The target is a class F sortase from Pseudonocardiaceae: MTASSAPTTVTTPPPGQRPGTIRLAAGGSARLVRREITPDGTLPIPESLDEAAWWGVGLGAPNGAAVLSGHVNWRGRTGPFDELWRAERGQPVTISDAAGLRWTYRVTEILTLHKDELPRHAERLFNARGPHRVVLVTCGGDFVGGTDGYRDNRIVVAEPVSPQAHLN

The starting binder is a nanobody, numbered sequentially along its chain: DVQLVESGGGLVQPGGSLRLSCAASGDTGIFLSRGWYRQAPGKQRELVATIFGLGIIYYADSVKGRFTISRDNAKNTVYLQMNSLRPEDTAVYYCNAQIVDRSGTGYEYWGQGTLVTVSS

Co-folded model of the target and the binder:
């Protein structure tokens, strides 16, 4: 399927596009890199403040969560996911995929979970089933947020504004 | 296509131990999660333990402290070490995997199940 050079039509894109970059409503941005669980069972922390880890399904997948984790702060510097602590429902989340197509999501759910409680919610939040969604999670060892921020994760769930990537 | 094969079930006395294994084969792509569910007669299937890609490990309250989930990536295998087994742990245990294929699409797979019976 090929879009015209002056497209006025909407086409159904292929599912599961690989993310490239994310932009949050207050200006936080990061390059998205896929990270694998380390042999000891932990998700590697992004190596720089301008990166966020991507795990899960791709953009526009028919089902399931695209999970993104990023720094709130690191070595005294503010990270791109710091603004998640001030996120509000309805805020845009824009992700450009690796091919340069733009995917827009909107925040629908916001949670603050103590680290001891996160496993109880993980199946609901991160599974490959259910409606396609983006799940943004704070990570890092130095951050303090919420009531007991050292032990809390801020989680923001965003759902597609449109179920299709836009080619025009 | 992905196949999950469980092994390690059997009959054991209360207080005993078993280790379940789940080997994955086929075009597995990237695992998003690996886990164990169980279903006792007349009950709904319940989640027992899961390893997620974010490094999060979940245990049901009924097994926490007695069961340990682990994996061996070289063998493409996940394990459930079950210690201090009780009669209420009697169930068919199912391996579950969620994967992302090369096109970025998520899928869920189930094994056929392995029976664990805890009885004196």
């Amino acid at each position: 399927m090929t879009a015209s050079s002056a497209p006025t039509t909407v086409t159904t894109p292929p599912p599961g596009q690989r993310p490239g970059t994310i932009r949050l409503a207050a200006g936080g941005s990061a390059r998205l890199v896929r990270r694998e669980i380390t042999p000891d069972g932990t998700l590697p922390i992004p190596e720089s403040l301008d990166e966020a880890a991507w795990w899960g399904v791709g953009l526009g997948a028919p089902n399931g969560a695209a999970v993104l984790s990023g720094h709130v702060n690191w070595r005294g510097r503010t990270g791109p996911f710091d603004e998640l602590w001030r996120a509000e429902r309805g805020q845009p989340v824009t992700i450009s995929d690796a091919a340069g197509l733009r995917w827009t999501y909107r925040v629908t759910e916001i949670l603050t979970l103590h680290k001891d409680e996160l496993p109880r919610h993980a199946e609901r939040l991160f599974n490959a089933r259910g409606p396609h969604r983006v799940v943004l999670v704070t990570c890092g060892g130095d951050f303090v947020g919420g009531t007991d921020g050292y032990r809390d994760n801020r989680i923001v769930v965003a759902e597609p504004v449109s179920p299709q990537a836009h080619l025009n | 296509d992905v196949q999950l094969v469980e092994s390690g079930g059997g009959l054991v006395q209360p207080g005993g131990s078993l280790r379940l294994s789940c080997a994955a084969s086929g075009d597995t792509g990237i695992f998003l999660s690996r886990g164990w569910y169980r279903q006792a007669p007349g009950k709904q299937r319940e989640l027992v333990a899961t390893i997620f890609g974010l490094g999060i490990i979940y245990y049901a309250d009924s097994v926490k402290g007695r069961f340990t989930i682990s994996r061996d990536n070289a063998k493409n295998t996940v394990y459930l070490q079950m210690n201090s087994l009780r009669p209420e742990d009697t169930a068919v245990y199912y391996c579950n995997a969620q994967i992302v294929d090369r096109s970025g699409t998520g899928y869920e797979y189930w094994g056929q199940g392995t029976l664990v019976t805890v009885s004196s």

The site spans the target's strand residues R34 and W55, nearby loops, and a helical stretch from P119 to F126. The binder's CDR1 lies against R34, W55 and G56, its CDR2 faces the helix, and its CDR3 reaches G56–G58, P62 and N127–R129. All structures and binding outcomes here are computational estimates, and none has been measured. Each design is compared with its parent, the best design so far.

The first mutation, S103→Y in CDR3, is predicted to be affinity-neutral. Serine and tyrosine alike only graze target P15, G16 and Q17, so the added ring apparently finds nothing to grip. It is not kept.

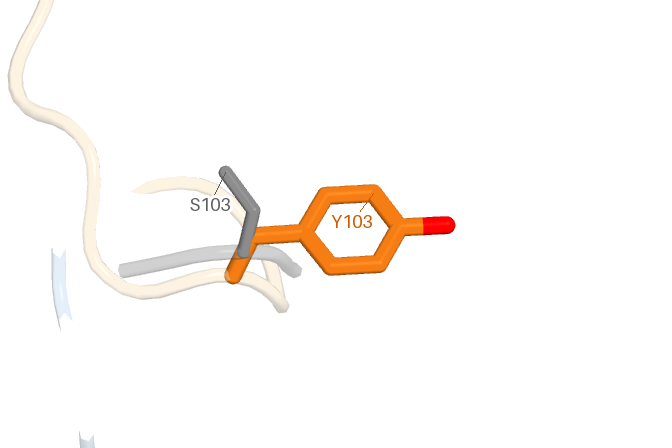
S103→Y, with no target residue near enough to draw; close-ups show old side chains in gray, new ones in orange and target residues in blue. The close-ups each come from a single predicted structure, whose polar contacts are dashed; a bond that most other predictions lack is treated as absent in the text.

With F52→V/G53→W in CDR2, predicted binding deteriorates sharply. No reliable complex emerges. In the parent, F52 rests against target A122 and E123, while G53 skirts I37, L43 and W55. Tryptophan may not fit where glycine sat, but the two effects cannot be separated.

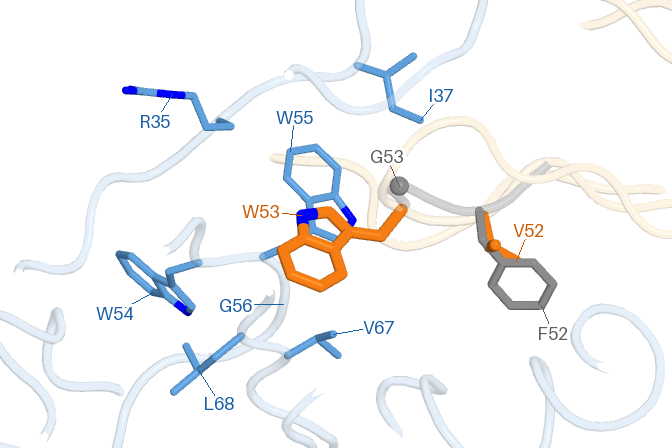
F52→V/G53→W laid onto the parent's pose, near target I37, W55 and G56.

Judged against the parent, the modelled hold of I56→L is neither firmer nor looser. This CDR2 residue keeps target L118 and F126 but gives up P119 and A122, suggesting some latitude in hydrophobic shape. The parent stands.

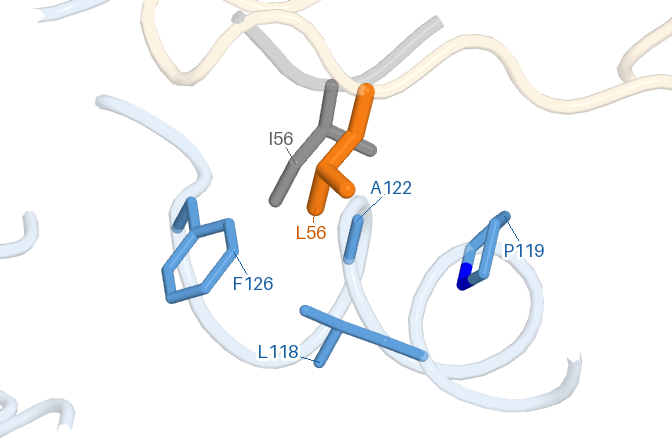
I56→L beside target L118, P119, A122 and F126.

L32→R, in CDR1, seems to hurt predicted binding badly. Leucine lies against target W55 and G56, whereas the arginine variant cannot be placed with confidence. A long, charged side chain probably suits this nonpolar contact poorly.

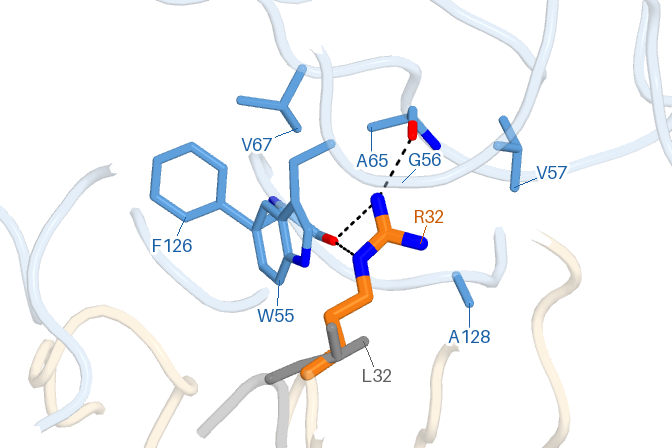
L32→R near target W55, G56 and V57.

By the model's reckoning, L32→G is also a far weaker binder than the parent. The pose is again uncertain. Glycine adds neither charge nor bulk, so the two failures together suggest that leucine's own contact with W55 and G56 matters.

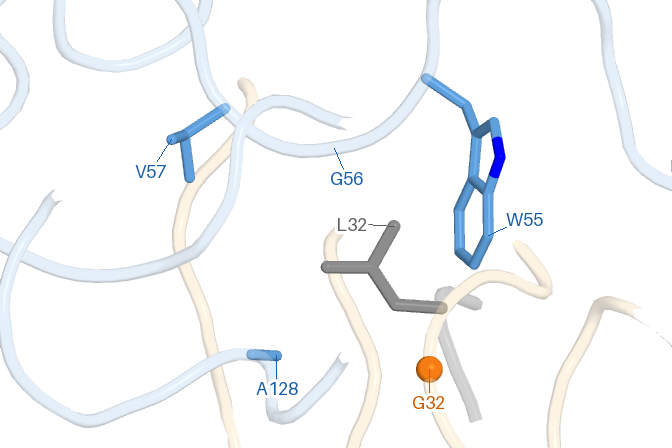
L32→G near target W55, G56, V57 and A128.

For the complex, S33→F/S103→G is a predicted affinity-enhancing change. In CDR1, S33 has no steady partner, but phenylalanine lies across target A122, E123, F126 and N127. G103 remains peripheral. Binder F52 gains target W55 and loses E123, while L32 loses W55 and L54 loses F126. The new aromatic contact is the likelier cause, though it is not isolated. This design becomes the parent.

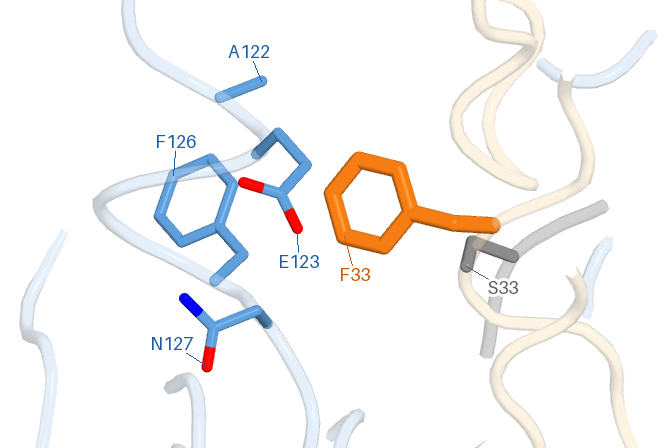
S33→F against target A122, E123, F126 and N127.

With Y58→K/Q98→E, computed binding deteriorates greatly. The variant has no dependable pose. Y58, in CDR2, had covered target P119 and R120, and Q98, in CDR3, had hydrogen-bonded to E123 and the A128 backbone. Each mutation could put like charges together, lysine by R120 and glutamate by E123, and either may be responsible.

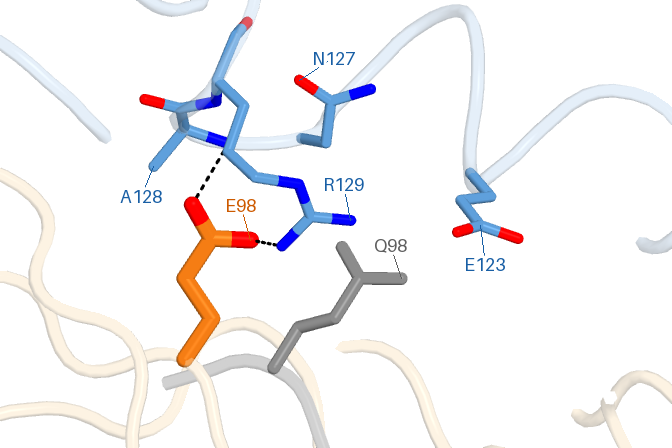
Q98→E near target E123, N127, A128 and R129.

The predicted hold of F33→Q/E108→K is much looser than the parent's. No convincing complex forms. Glutamine removes the ring that meets target A122 and F126, and lysine replaces CDR3's salt-bridge partner for R129 with a positive charge. Both are plausible costs.

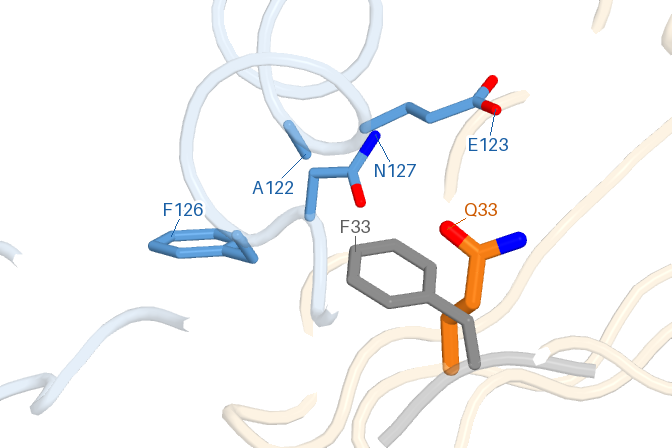
F33→Q near target A122, E123, F126 and N127.

I56→T/G106→F appears very damaging to modelled binding. Its placement is unresolved. I56 had touched target P119, and G106, in CDR3, had only brushed V57 and A128. Threonine is less hydrophobic, and phenylalanine may crowd the loop, but neither is tested alone.

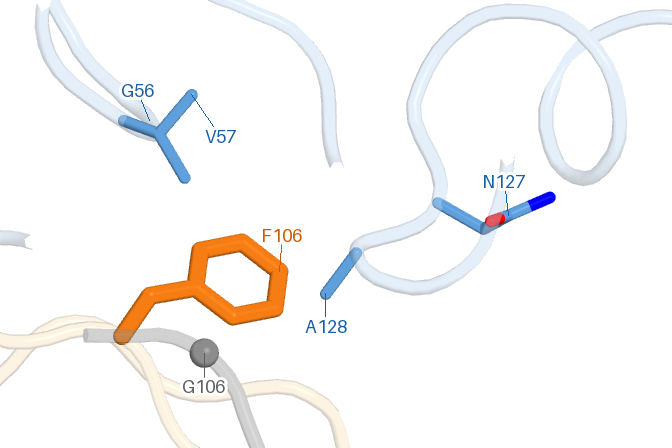
G106→F near target G56, V57, N127 and A128.

The model rates F52→L/I56→L a stronger binder than the parent. Residue 52 keeps target W55 and F126 while exchanging A122 for I37, and residue 56 adds G41 to P119. Binder L32 regains W55, although framework Y37 loses a hydrogen bond to E123. The earlier neutrality of I56→L points toward position 52, but that comparison predates F33. Both mutations are carried forward.

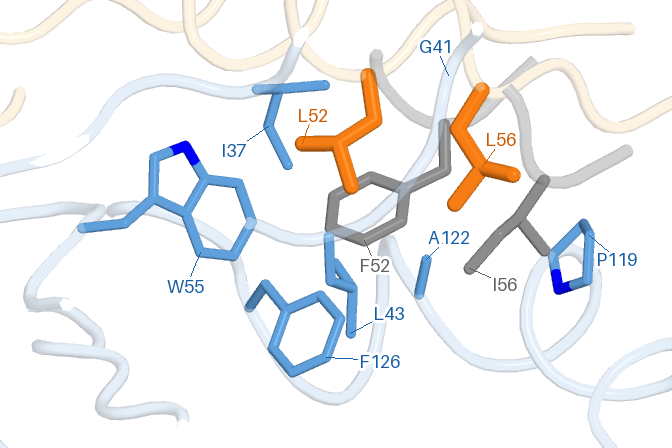
F52→L/I56→L among target I37, G41, W55, P119 and F126.

L52→V is computed to enhance affinity. Valine keeps target I37 and W55 and releases F126. Binder F33 now reaches W55 and Y37 hydrogen-bonds to E123 and R129, while V100 loses V57. A smaller residue may let its neighbours settle closer. Valine's success in this background also casts suspicion on G53→W in the earlier pair. This design becomes the parent.

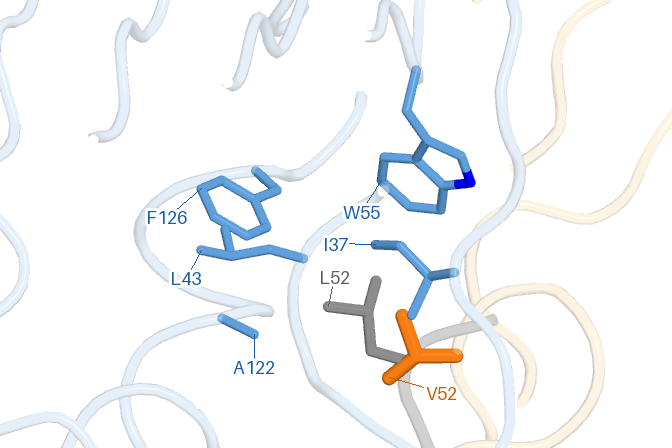
L52→V near target I37, W55 and F126.

For L32→P/V100→P, expected binding falls steeply. The model finds no trustworthy arrangement. L32's contact with target W55 and G56 is at stake again, whereas V100, in CDR3, only skims R34, G56 and V57. Proline could also distort either loop by restricting its backbone.

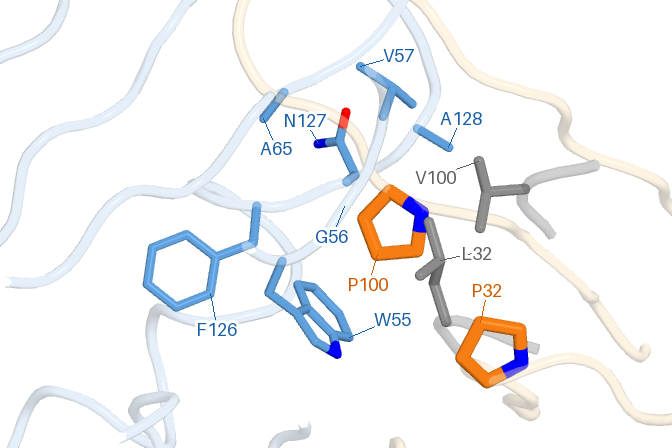
L32→P/V100→P laid onto the parent's pose, near target W55, G56 and V57.

Against the parent, L54→F/L56→K has a far looser modelled hold. In CDR2, L54 had met target E36 and T38 and made a backbone hydrogen bond with I37, but phenylalanine scarcely reaches I37 and P39. L56 had nestled against I37, P39, G41 and T42, whereas lysine touches G41 and P119. Binder V52 loses I37 too. The pair seems to loosen CDR2 from this target loop.

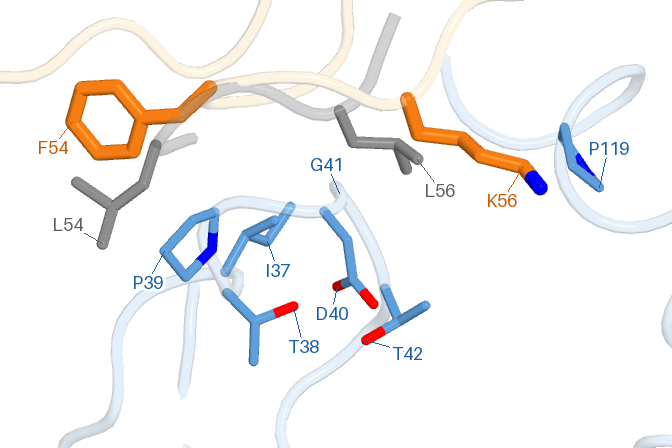
L54→F/L56→K beside target I37–T42 and P119.

T105→D, in CDR3, looks neutral for predicted binding. Both residues rest on target P62, and the added charge gains no partner. Threonine is retained.

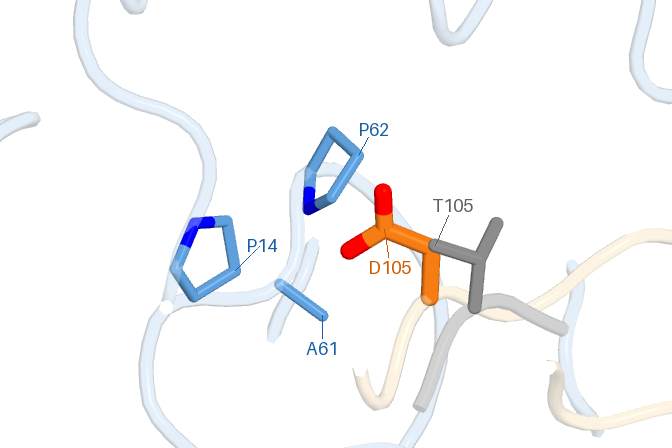
T105→D near target P14, A61 and P62.

By the model's estimate, F33→V binds more weakly than the parent. Phenylalanine spans target W55, A122, E123 and F126, but valine keeps only E123, and the pose shifts. Binder Y37 loses its hydrogen bonds and L47 loses E123. New contacts from T50, V52 and L54 apparently do not compensate. This single mutation supports a need for a large ring at 33.

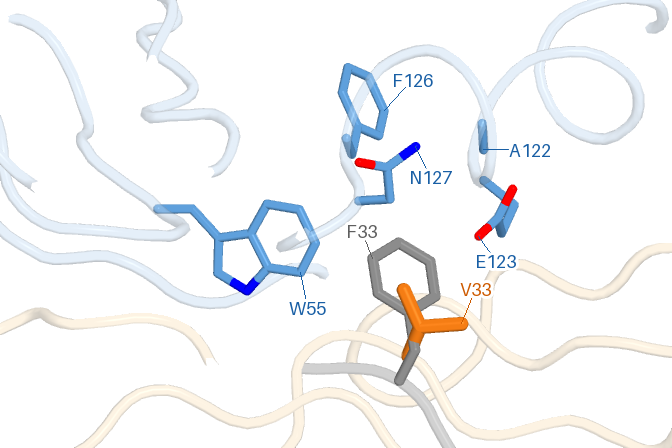
F33→V near target W55, A122, E123 and F126.

Q98→T is a strongly affinity-reducing change in the prediction. Threonine still touches target N127 and A128 and hydrogen-bonds to N127, but glutamine's bonds to E123 and the A128 backbone disappear. Binder V100 regains V57, while L54 and L56 lose part of their grip on the target loop. Threonine is probably too short to replace the bridging amide.

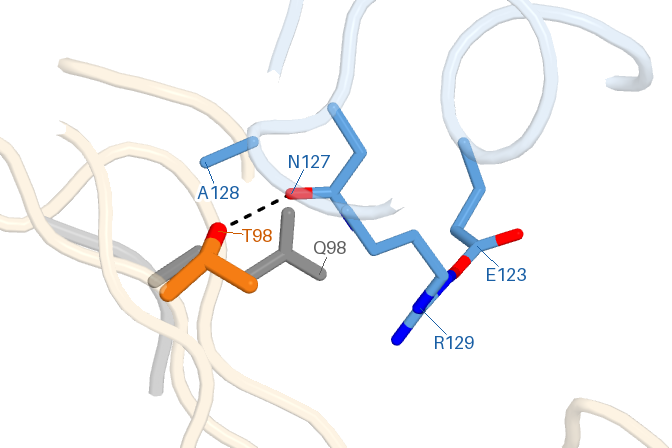
Q98→T near target E123, N127, A128 and R129.

With L32→R/F33→A, modelled binding deteriorates severely. No credible pose remains. Both of these CDR1 side chains had touched target W55, and alanine can hardly span the helix contacts of F33. The result agrees with the earlier single mutations at both positions.

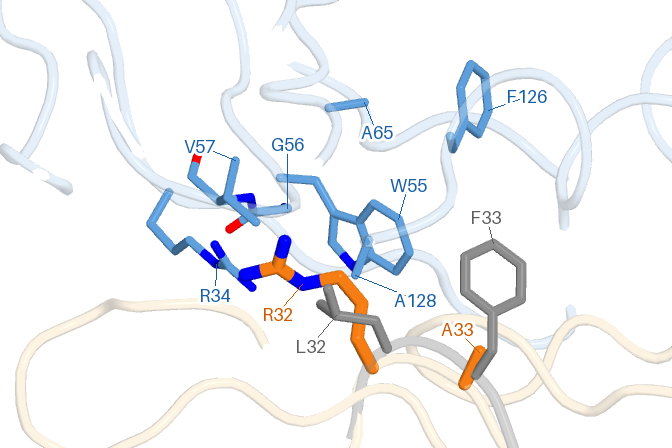
L32→R/F33→A laid onto the parent's pose, near target W55, G56 and F126.

The computed hold of G55→T, in CDR2, is looser than the parent's. Glycine only brushes target I37 and P39, whereas threonine leans on P39 and hydrogen-bonds to the backbone of T38, P39 and G41. Yet binder L54 loses T38 and its backbone bond with I37, and L56 loses P39 while gaining P119. The added bonds seem to come at the expense of a better loop fit.

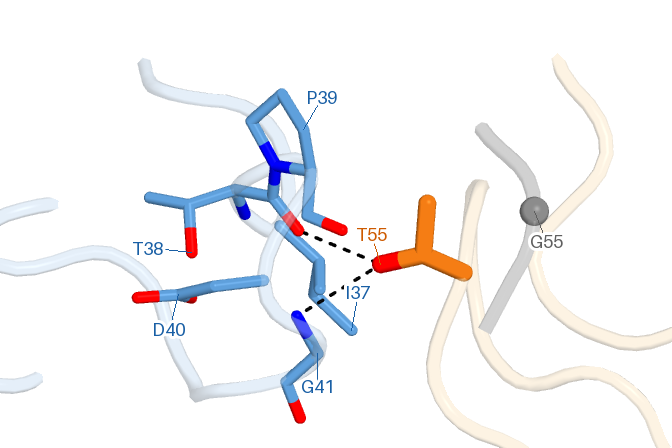
G55→T beside target I37, T38, P39, D40 and G41.

The best design overall carries S33→F/F52→V/I56→L/S103→G. It has a confidently modelled interface and is predicted to bind far better than the starting nanobody.

Its sequence is: DVQLVESGGGLVQPGGSLRLSCAASGDTGIFLFRGWYRQAPGKQRELVATIVGLGLIYYADSVKGRFTISRDNAKNTVYLQMNSLRPEDTAVYYCNAQIVDRGGTGYEYWGQGTLVTVSS

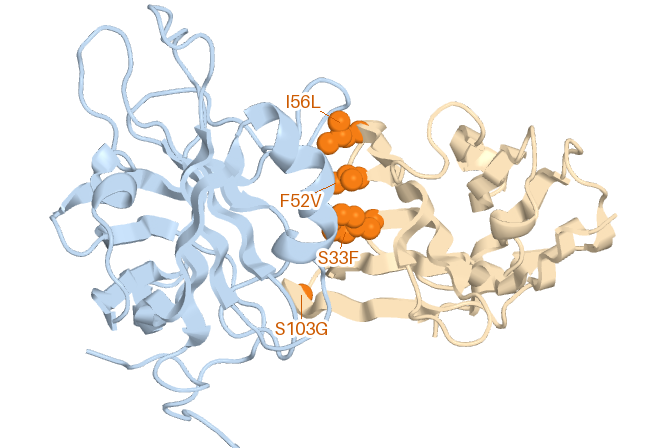
The final complex, with the target in pale blue, the binder in pale orange and side chains that differ from the start as orange spheres.

For this target, the predictions favor a hydrophobic centre around its W55. The binder supplies leucine at 32, a large aromatic residue at 33 that also reaches the helix, and a small aliphatic residue at 52, where valine fares best. Along the target's E36–T42 loop, the favored arrangement is leucine at 54 and 56 with glycine between them, preserving the backbone bond to I37.

Around that centre, the predictions favor glutamine at binder position 98, bridging target E123 and A128. The best model also has binder Y37 bonded to E123 and R129, Y58 against P119 and R120, and salt bridges from D61 to R120 and E108 to R129, although none of these is tested alone. Positions 103 and 105 tolerate the substitutions tried. The changes to avoid are charge or side-chain loss at 32, shrinking 33 or 98, and threonine at 55. On the weaker evidence of paired mutations, bulk at 53, 54 or 106, proline at 32 or 100, lysine or threonine at 56, and like charges facing the target's R120, E123 or R129 are also disfavored.